Side-chain requirements of a nanobody against a virion structural protein

The nanobody covered a patch of beta strands and neighbouring loops on its target, a virion structural protein from a bacterial source. This surface mixed hydrophobic side chains with an exposed histidine, charged residues and accessible backbone groups. All complexes described here were modelled, and every binding outcome was a prediction rather than a measurement.

Target sequence: MATIFKNKVINNVGTQPIDIIETNSATRATVIGLSLTNLTDSFVYVSVLLKDDTSVTGHYIKDTLLPANTSLRVVATGEKLIVAPDNCVQVVASTDDAVDAVASYVEIV

Starting nanobody sequence: QVQLVESGGGLVQVGGSLRLSCVVSGSVSNLDYMGWYRQAPGKRREMVADISSDGNPIYAGSVKGRFTISRDNAKKTSYLQMNNVKPEDTGVYYCRLYSNNYYWGQGTQVTVSS

Here is the predicted structure of the unmutated complex.
């Protein structure tokens, strides 16, 4: 069993959901930070989804307003988002190529 | 298999009106969120409107007050009423469904002419 500190950056979050964190049957993770930044001069809506091991997907946040040139800390101080085996965390925005996503997480193998 | 079919696109004069429809076919567990997106030539695809299962809409700032999204759950259909159209409204309009996953239609062309 190994504990691995990881990060992930997606710099072109758009209208198609993108997997930012994915686990297989042998791994699990704890998200300790997730930041979404609107790089455009217009507001956008952002969403974060979790897909569990039965392929059911739910919104951790849904269509949250993100003003121009600002950031949202989705997983912040003291909060943890558990990513069980065979799970996926996805990010999506209301406008293509609008949002940077930065995640910090701990993976256990 | 889930399919989304858009209809109602075409040529419309500046200041005119057009109504788009999107019919969902196939087996879905529920129709949580239905939305409309557009992509103009050389531009990024962007949300136009989205409507929850309870009928609560959100709109892009550029269309608020001119466009209205609605849905008919019995017919598995969403509508986009486009009023007072402008040249910048020209583009391919895509419907999107959220039902455990996101599904997209093939798109319908809307062209605003002067």
């Amino acid at each position: 069993m190994a504990t691995i500190f990881k990060n992930k950056v997606i710099n072109n979050v758009g209208t198609q959901p993108i997997d930012i964190i994915e686990t297989n049957s042998a791994t699990r993770a704890t998200v300790i930070g997730l930041s979404l930044t609107n790089l455009t001069d217009s507001f956008v809506y952002v969403s974060v989804l979790l897909k569990d091991d039965t392929s059911v997907t739910g919104h951790y946040i849904k269509d949250t307003l993100l003003p121009a040139n600002t950031s949202l800390r989705v997983v912040a101080t003291g909060e943890k988002l558990i990513v069980a085996p065979d799970n996926c965390v996805q990010v999506v925005a209301s406008t293509d190529d609008a949002v940077d996503a930065v995640a910090s997480y701990v993976e256990i193998v | 298999q889930v399919q989304l079919v858009e209809s109602g696109g075409g040529l419309v004069q500046v200041g005119g009106s057009l109504r788009l429809s999107c019919v969902v076919s196939g087996s879905v567990s529920n129709l949580d969120y239905m939305g409309w997106y557009r992509q103009a030539p050389g531009k990024r695809r962007e949300m136009v409107a989205d409507i929850s299962s309870d009928g609560n809409p959100i709109y892009a700032g550029s269309v608020k007050g001119r466009f209205t999204i609605s849905r008919d759950n019995a017919k598995k259909t969403s509508y986009l009423q486009m009023n007072n159209v402008k040249p910048e409204d020209t583009g391919v309009y895509y419907c999107r469904l959220y039902s455990n996953n996101y599904y997209w239609g093939q798109g319908t062309q809307v062209t605003v002419s002067s």

Residues were numbered sequentially along each chain, not by an antibody scheme. In the starting model, binder framework residues Tyr37, Arg44, Arg45, Met47 and Trp104 lay against the target loops around Thr15 and Ser94 to Asp96. The binder's CDR1 and CDR2 loops approached target Lys62 and Asp63, while CDR3 reached the strands bearing Leu49, Thr57 and His59. Each trial edited the parent sequence, meaning the best design up to that point, and was compared with it.

The first trial made the edits Tyr59Val/Tyr102Asn. Binder Tyr59, in CDR2, only grazed target Phe43 and Tyr45, whereas Tyr102, in CDR3, packed against target Pro17 and Leu49 and hydrogen-bonded to His59. Predicted affinity was far lower, and the variant could not be placed reliably. Losing the more deeply engaged ring at 102 was the likelier cause, though the edits were not separated.

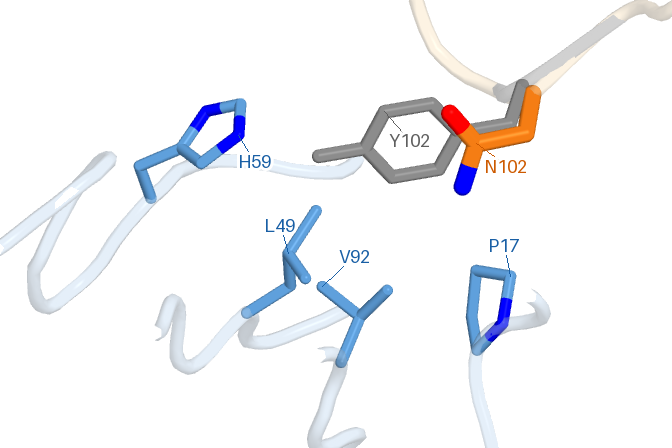
Tyr102Asn on the parent pose near target Pro17, Leu49 and His59, with the old side chain gray, the new one orange and target residues blue. Here and below, any dashes link polar atoms that lie close in one sampled model; the discussion ignores those that don't recur across predictions.

Ile58Leu/Asn100Trp came next. Binder Ile58, in CDR2, rested on target Tyr45 and Asp63, and Asn100, in CDR3, hydrogen-bonded to the backbone of target Ser55 and Thr57. The pair gave much lower predicted affinity and no dependable pose. Tryptophan probably could not reproduce the compact amide's bonds, and leucine's different branching may also have disturbed packing.

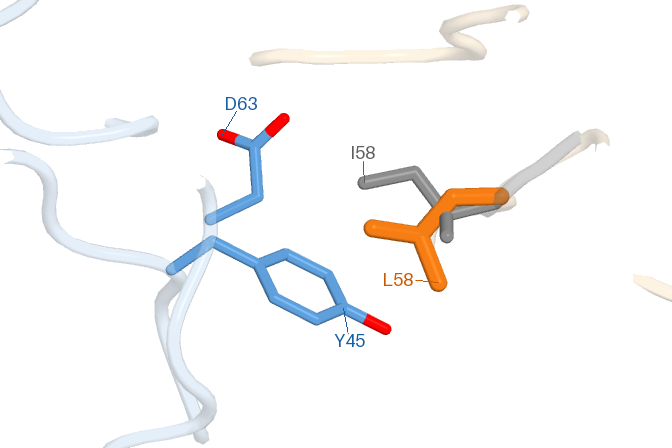
Ile58Leu on the parent pose, beside target Tyr45 and Asp63.

Tyr98Met/Tyr102Phe altered both CDR3 tyrosines. Binder Tyr98 packed on target Leu49 and His59 and bonded to the Thr57 backbone, while Tyr102 shared the leucine and histidine. Predicted affinity fell sharply, leaving the binding mode uncertain. Both replacements were hydrophobic but lacked a hydroxyl, suggesting that nonpolar bulk was not enough here.

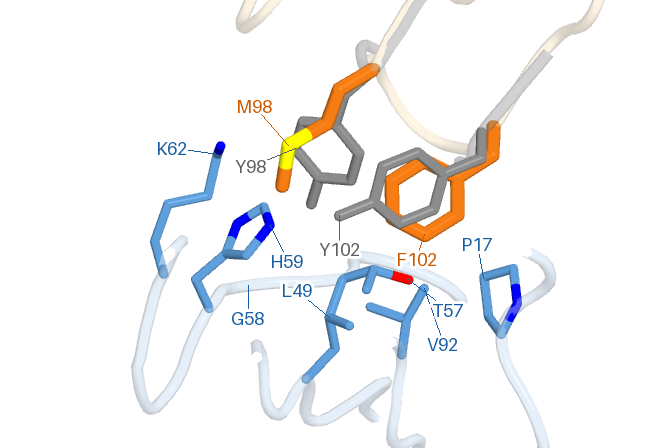
Tyr98Met/Tyr102Phe on the parent pose, with target Leu49, Thr57 and His59.

Tyr98Asn/Tyr102Phe changed the same two binder residues over target Leu49 and His59. The computed affinity was again far lower, without a trustworthy complex. Asparagine was polar but perhaps too short to replace the contacts of Tyr98, and phenylalanine at 102 could not hydrogen-bond to the histidine.

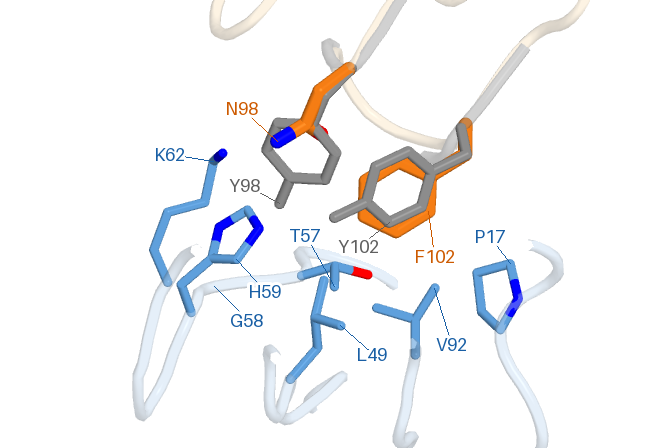
Tyr98Asn/Tyr102Phe on the parent pose, near target Pro17, Leu49 and His59.

In Tyr98Phe/Tyr102Ser, the tyrosine bonded to target Thr57 kept only its ring, and the one bonded to target His59 kept only a hydroxyl. A large drop in predicted affinity followed, and no pose was convincing. Serine probably could neither cover target Pro17 and Leu49 nor reach the histidine, although the edit at 98 may have contributed.

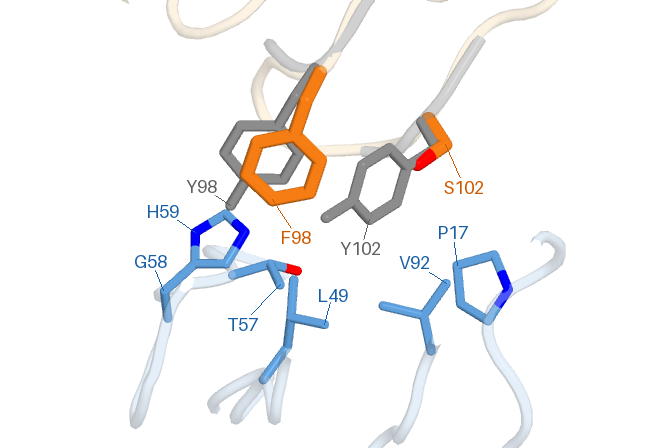
Tyr98Phe/Tyr102Ser on the parent pose, among target Pro17, Leu49, Thr57 and His59.

Asn100Thr/Tyr102Asn replaced the binder amide that held the backbone of target Ser55 and Thr57, together with the ring on target Pro17 and Leu49. This variant had far lower predicted affinity and no settled position. Both sites stayed polar, so reach and shape seemed to matter beyond polarity.

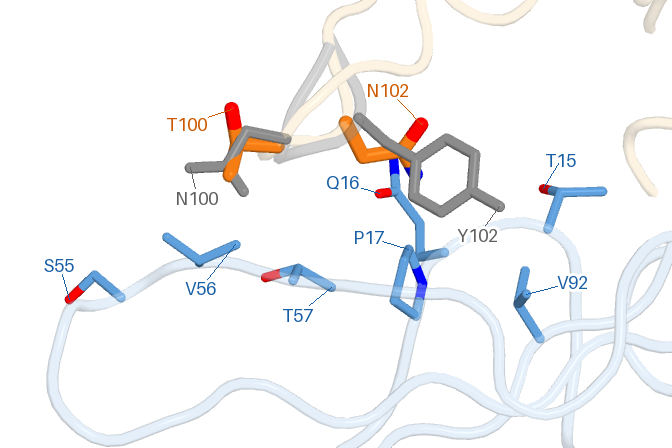
Asn100Thr/Tyr102Asn on the parent pose, with target Pro17, Ser55 and Thr57.

Asn30Ser/Tyr33Asn edited CDR1, where binder Asn30 had no persistent contact and Tyr33 leaned on target His59 and Lys62. Predicted affinity was much higher, and this variant became the parent sequence. Ser30 made no lasting contact either, but Asn33 hydrogen-bonded to target Lys62 and Asp63. An amide both donates and accepts hydrogen bonds, which plausibly suited these opposite charges. Binder Asp50 lost its salt bridge to Lys62, while binder Arg96 no longer lay near that like charge, possibly easing repulsion. The contacts pointed to position 33, without excluding a contribution from Ser30.

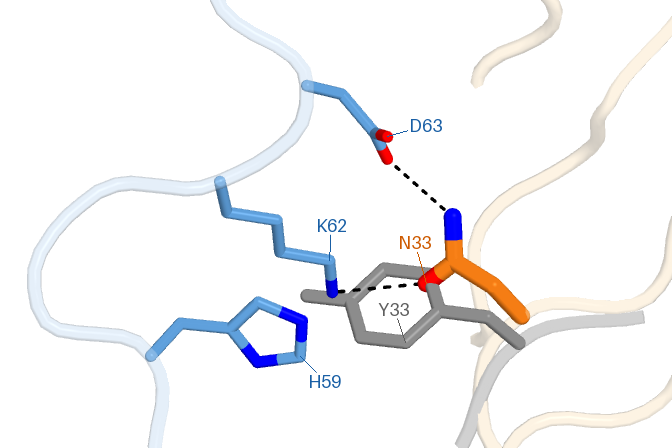
Tyr33Asn beside target His59, Lys62 and Asp63.

Asn33Trp/Tyr102Ile removed the new amide at target Lys62 and Asp63 along with binder Tyr102, which now also packed on target Val92. The prediction was for far lower affinity, with no reliable pose. Tryptophan was unlikely to bond to both charged residues, and isoleucine offered target His59 no polar partner.

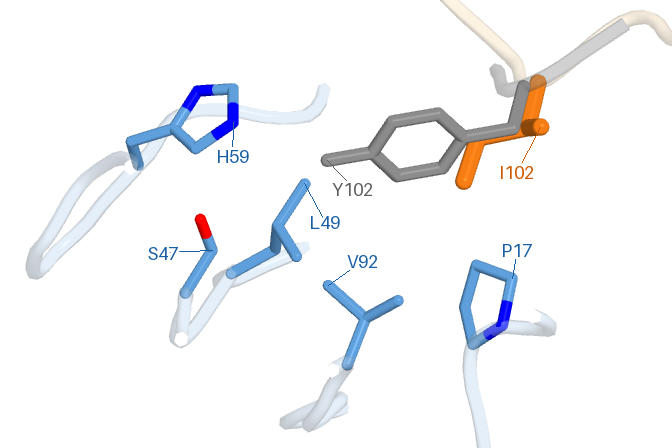
Tyr102Ile on the parent pose, near target Pro17, Leu49, His59 and Val92.

Tyr59Asp/Tyr102Phe changed the binder tyrosine skimming target Phe43 and Tyr45 and the one bonded to target His59. Predicted affinity was lower, and the nanobody adopted a different pose. Asp59 had no stable contact. Phe102 packed on target Thr15, Tyr45, Val46, Asp63 and Val92 to Ser94, forming a backbone-to-backbone hydrogen bond with Thr15. The missing hydroxyl may have helped free the loop from His59, but the rearrangement prevented any simple attribution.

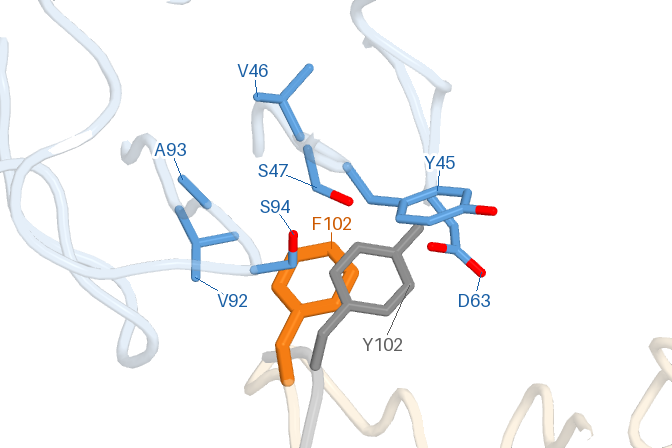
Tyr102Phe with the two binders superimposed, near target Tyr45, Asp63, Val92 and Ser94.

Tyr59Phe/Tyr102Arg took the hydroxyl from the binder's peripheral tyrosine and put a charge in place of the ring on target Pro17, Leu49 and Val92. Modelled affinity was far lower, and the placement was uncertain. A flexible cation was probably a poor match for that nonpolar patch.

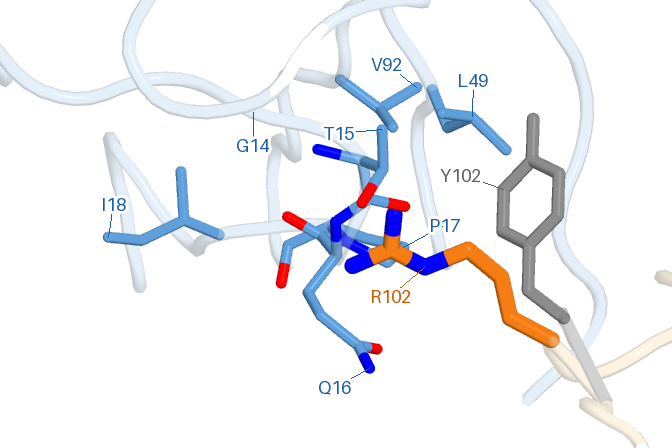
Tyr102Arg on the parent pose, beside target Pro17, Leu49 and Val92.

Ser52Asn/Asn101Asp involved binder residues in CDR2 and CDR3, neither of which touched the target consistently. The result was higher predicted affinity, and both edits were carried into the parent sequence. Asn52 still had no regular partner, whereas Asp101 formed a salt bridge with target Lys51. Adding a complementary charge with almost no change in size was the likely benefit, although it was not tested alone.

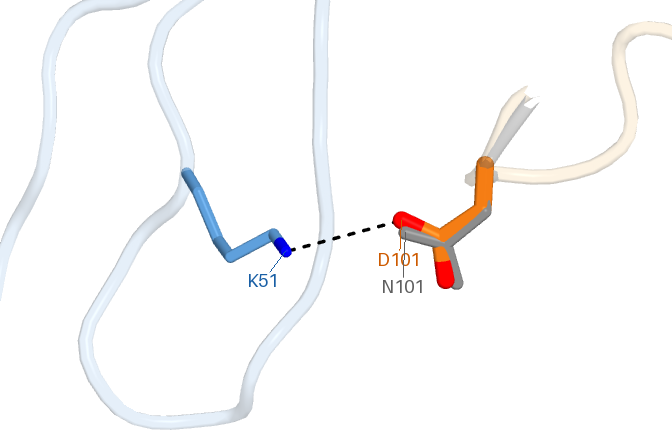
Asn101Asp and target Lys51.

Tyr98Phe/Tyr102Phe removed only two hydroxyls. In this parent, binder Tyr98 packed on target Leu49 and His59 without its earlier Thr57 bond, while Tyr102 still bonded to His59. Predicted affinity dropped steeply, and no credible pose emerged. With both rings preserved, the hydroxyl at 102 was the leading suspect.

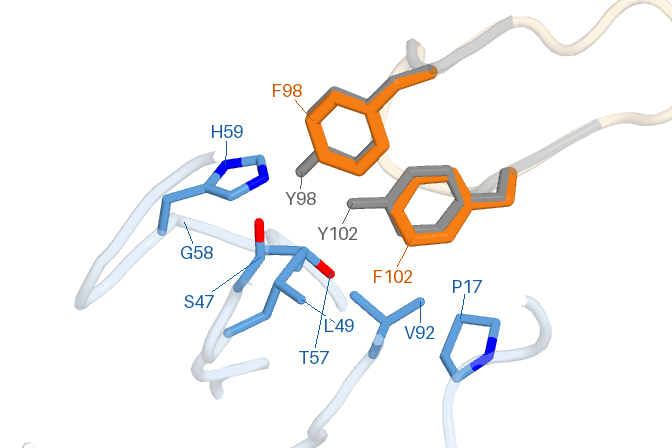
Tyr98Phe/Tyr102Phe on the parent pose, with target Leu49, Thr57 and His59.

Asn33Trp/Tyr102Met exchanged the binder's hydrogen-bonding partners for target Lys62, Asp63 and His59. Affinity was predicted to be much lower, and the complex was poorly defined. Methionine might have packed on the nonpolar patch but was unlikely to replace the bond to histidine, and tryptophan again removed the amide at 33.

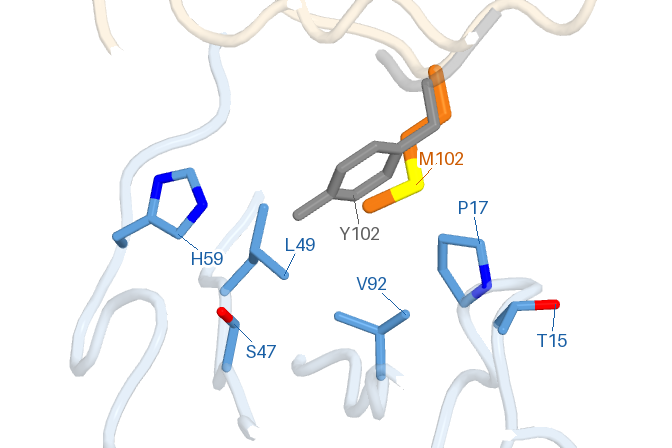
Tyr102Met on the parent pose, near target Pro17, Leu49, His59 and Val92.

Asn33His/Asp101Asn altered the binder contacts with target Lys62 and Asp63 and with target Lys51. Far lower predicted affinity resulted, with no secure pose. Neutralising position 101 ruled out its salt bridge, but earlier parents had bound in the models with asparagine there. Histidine therefore probably added to the loss, perhaps by presenting its polar atoms differently.

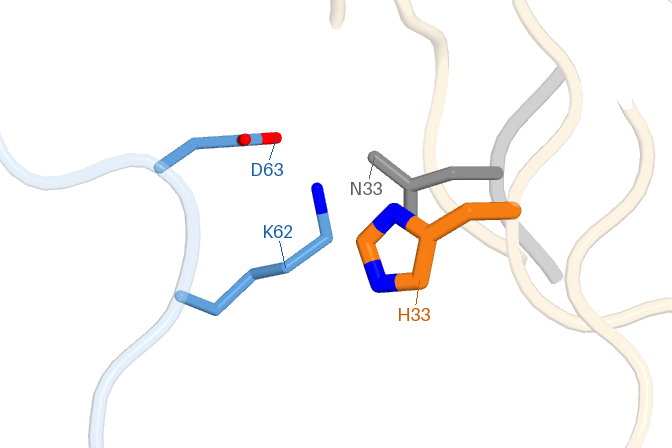
Asn33His beside target Lys62 and Asp63.

Tyr59Phe/Tyr98Glu changed the binder rings that brushed target Phe43 and Tyr45 and packed on target Leu49 and His59, respectively. Predicted affinity was essentially unchanged, and the parent sequence was retained. Phe59 kept the light contact, Glu98 hydrogen-bonded to target His59, and binder Asp101 lost its bridge to Lys51. The new bond may have offset these losses of packing and charge pairing. Position 98 evidently did not require a ring, and the tolerance of Phe59 further implicated Arg102 in the earlier Tyr59Phe/Tyr102Arg result.

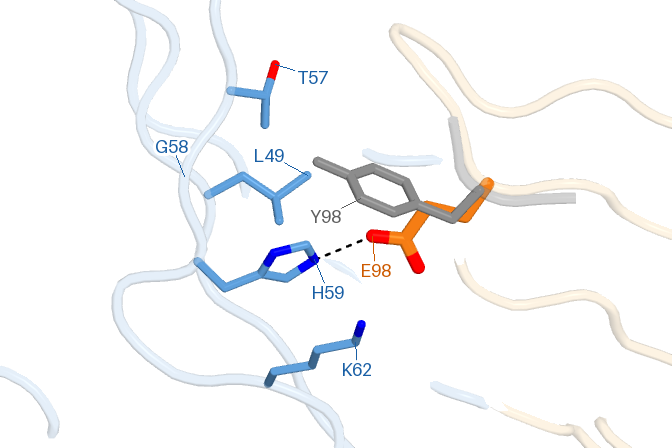
Tyr98Glu near target Leu49, Thr57 and His59.

Tyr59Lys/Asn100Asp introduced charges at the binder's light contact with target Phe43 and Tyr45 and at its link to the Ser55 and Thr57 backbone. Here the computed affinity was far lower. Lys59 still grazed the same residues, but Asp100 kept only its own backbone bond to target Thr57. Aspartate's side chain cannot donate hydrogen bonds to backbone carbonyls, which probably explained much of the loss.

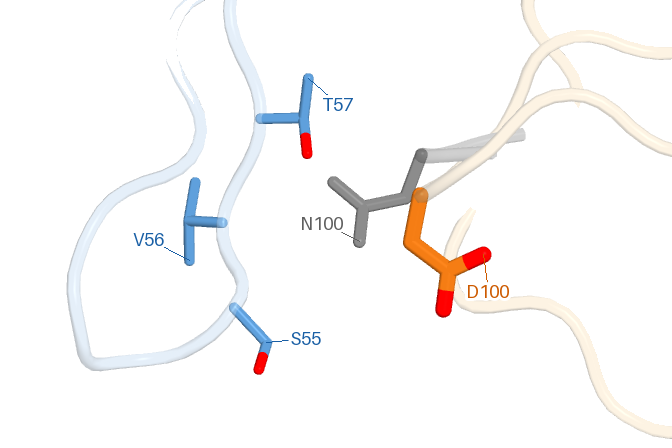
Asn100Asp beside target Ser55, Val56 and Thr57.

Asn33Phe/Tyr59Glu replaced the binder amide at target Lys62 and Asp63 and the ring near target Phe43 and Tyr45. Predicted affinity was much lower, with no well-supported pose. Phenylalanine could make neither of the amide's hydrogen bonds. Bulk alone was an insufficient explanation, since the starting design had accommodated tyrosine, and Glu59 may have shared responsibility.

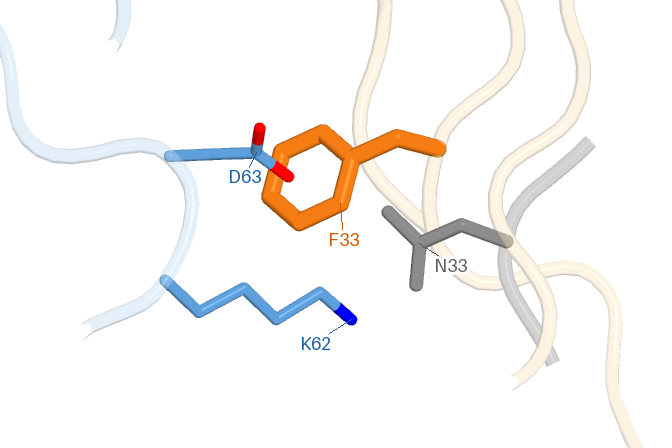
Asn33Phe with target Lys62 and Asp63.

Tyr59Gln/Tyr102Arg edited the binder tyrosine at the edge of the site and the one spanning target Pro17, Leu49, Val92 and His59. The variant showed far lower predicted affinity and could not be positioned with confidence. As before, arginine probably suited the nonpolar patch poorly.

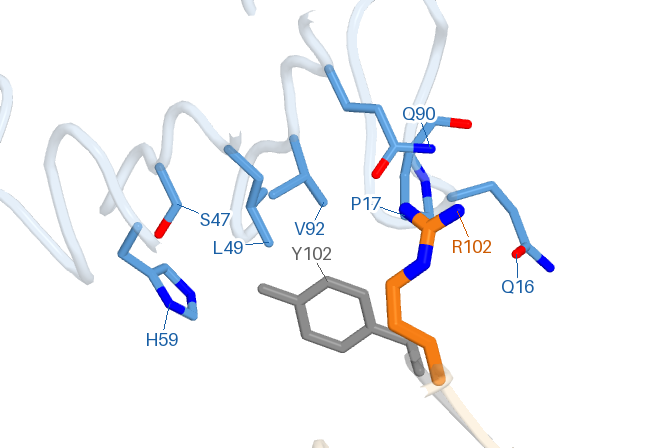
Tyr102Arg on the parent pose, among target Pro17, Leu49, His59 and Val92.

The best design overall carried Asn30Ser/Tyr33Asn/Ser52Asn/Asn101Asp. Its predicted affinity was far higher than that of the starting design, although confidence in the modelled interface was only moderate. In this complex, the unedited binder Asp32 also formed a salt bridge with target Lys62.

Final nanobody sequence: QVQLVESGGGLVQVGGSLRLSCVVSGSVSSLDNMGWYRQAPGKRREMVADINSDGNPIYAGSVKGRFTISRDNAKKTSYLQMNNVKPEDTGVYYCRLYSNDYYWGQGTQVTVSS

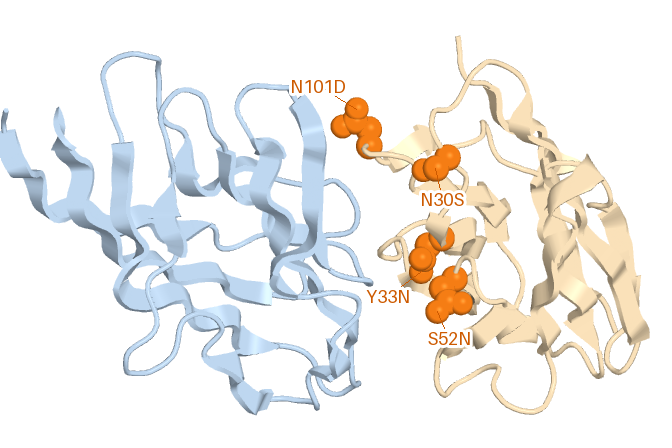
The whole final complex, with the target pale blue, the binder pale orange and side chains differing from the start as orange spheres.

Taken together, the predictions favored tyrosine at binder position 102, its ring covering target Pro17, Leu49 and Val92 and its hydroxyl available to His59. They favored asparagine at 33 for target Lys62 and Asp63, asparagine at 100 for the Ser55 and Thr57 backbone, and aspartate at 101 opposite target Lys51. Position 98 accepted tyrosine or glutamate, and position 59 tyrosine or phenylalanine. Binder Ile58 and the framework contacts around target Thr15 and Ser94 to Asp96 remained in place, but were little tested or untested. The predictions argued against replacing Tyr102, even with phenylalanine, against rings in place of Asn33, and against losing the donor amide at 100. Because every trial paired two edits, these preferences remained inferences about individual positions.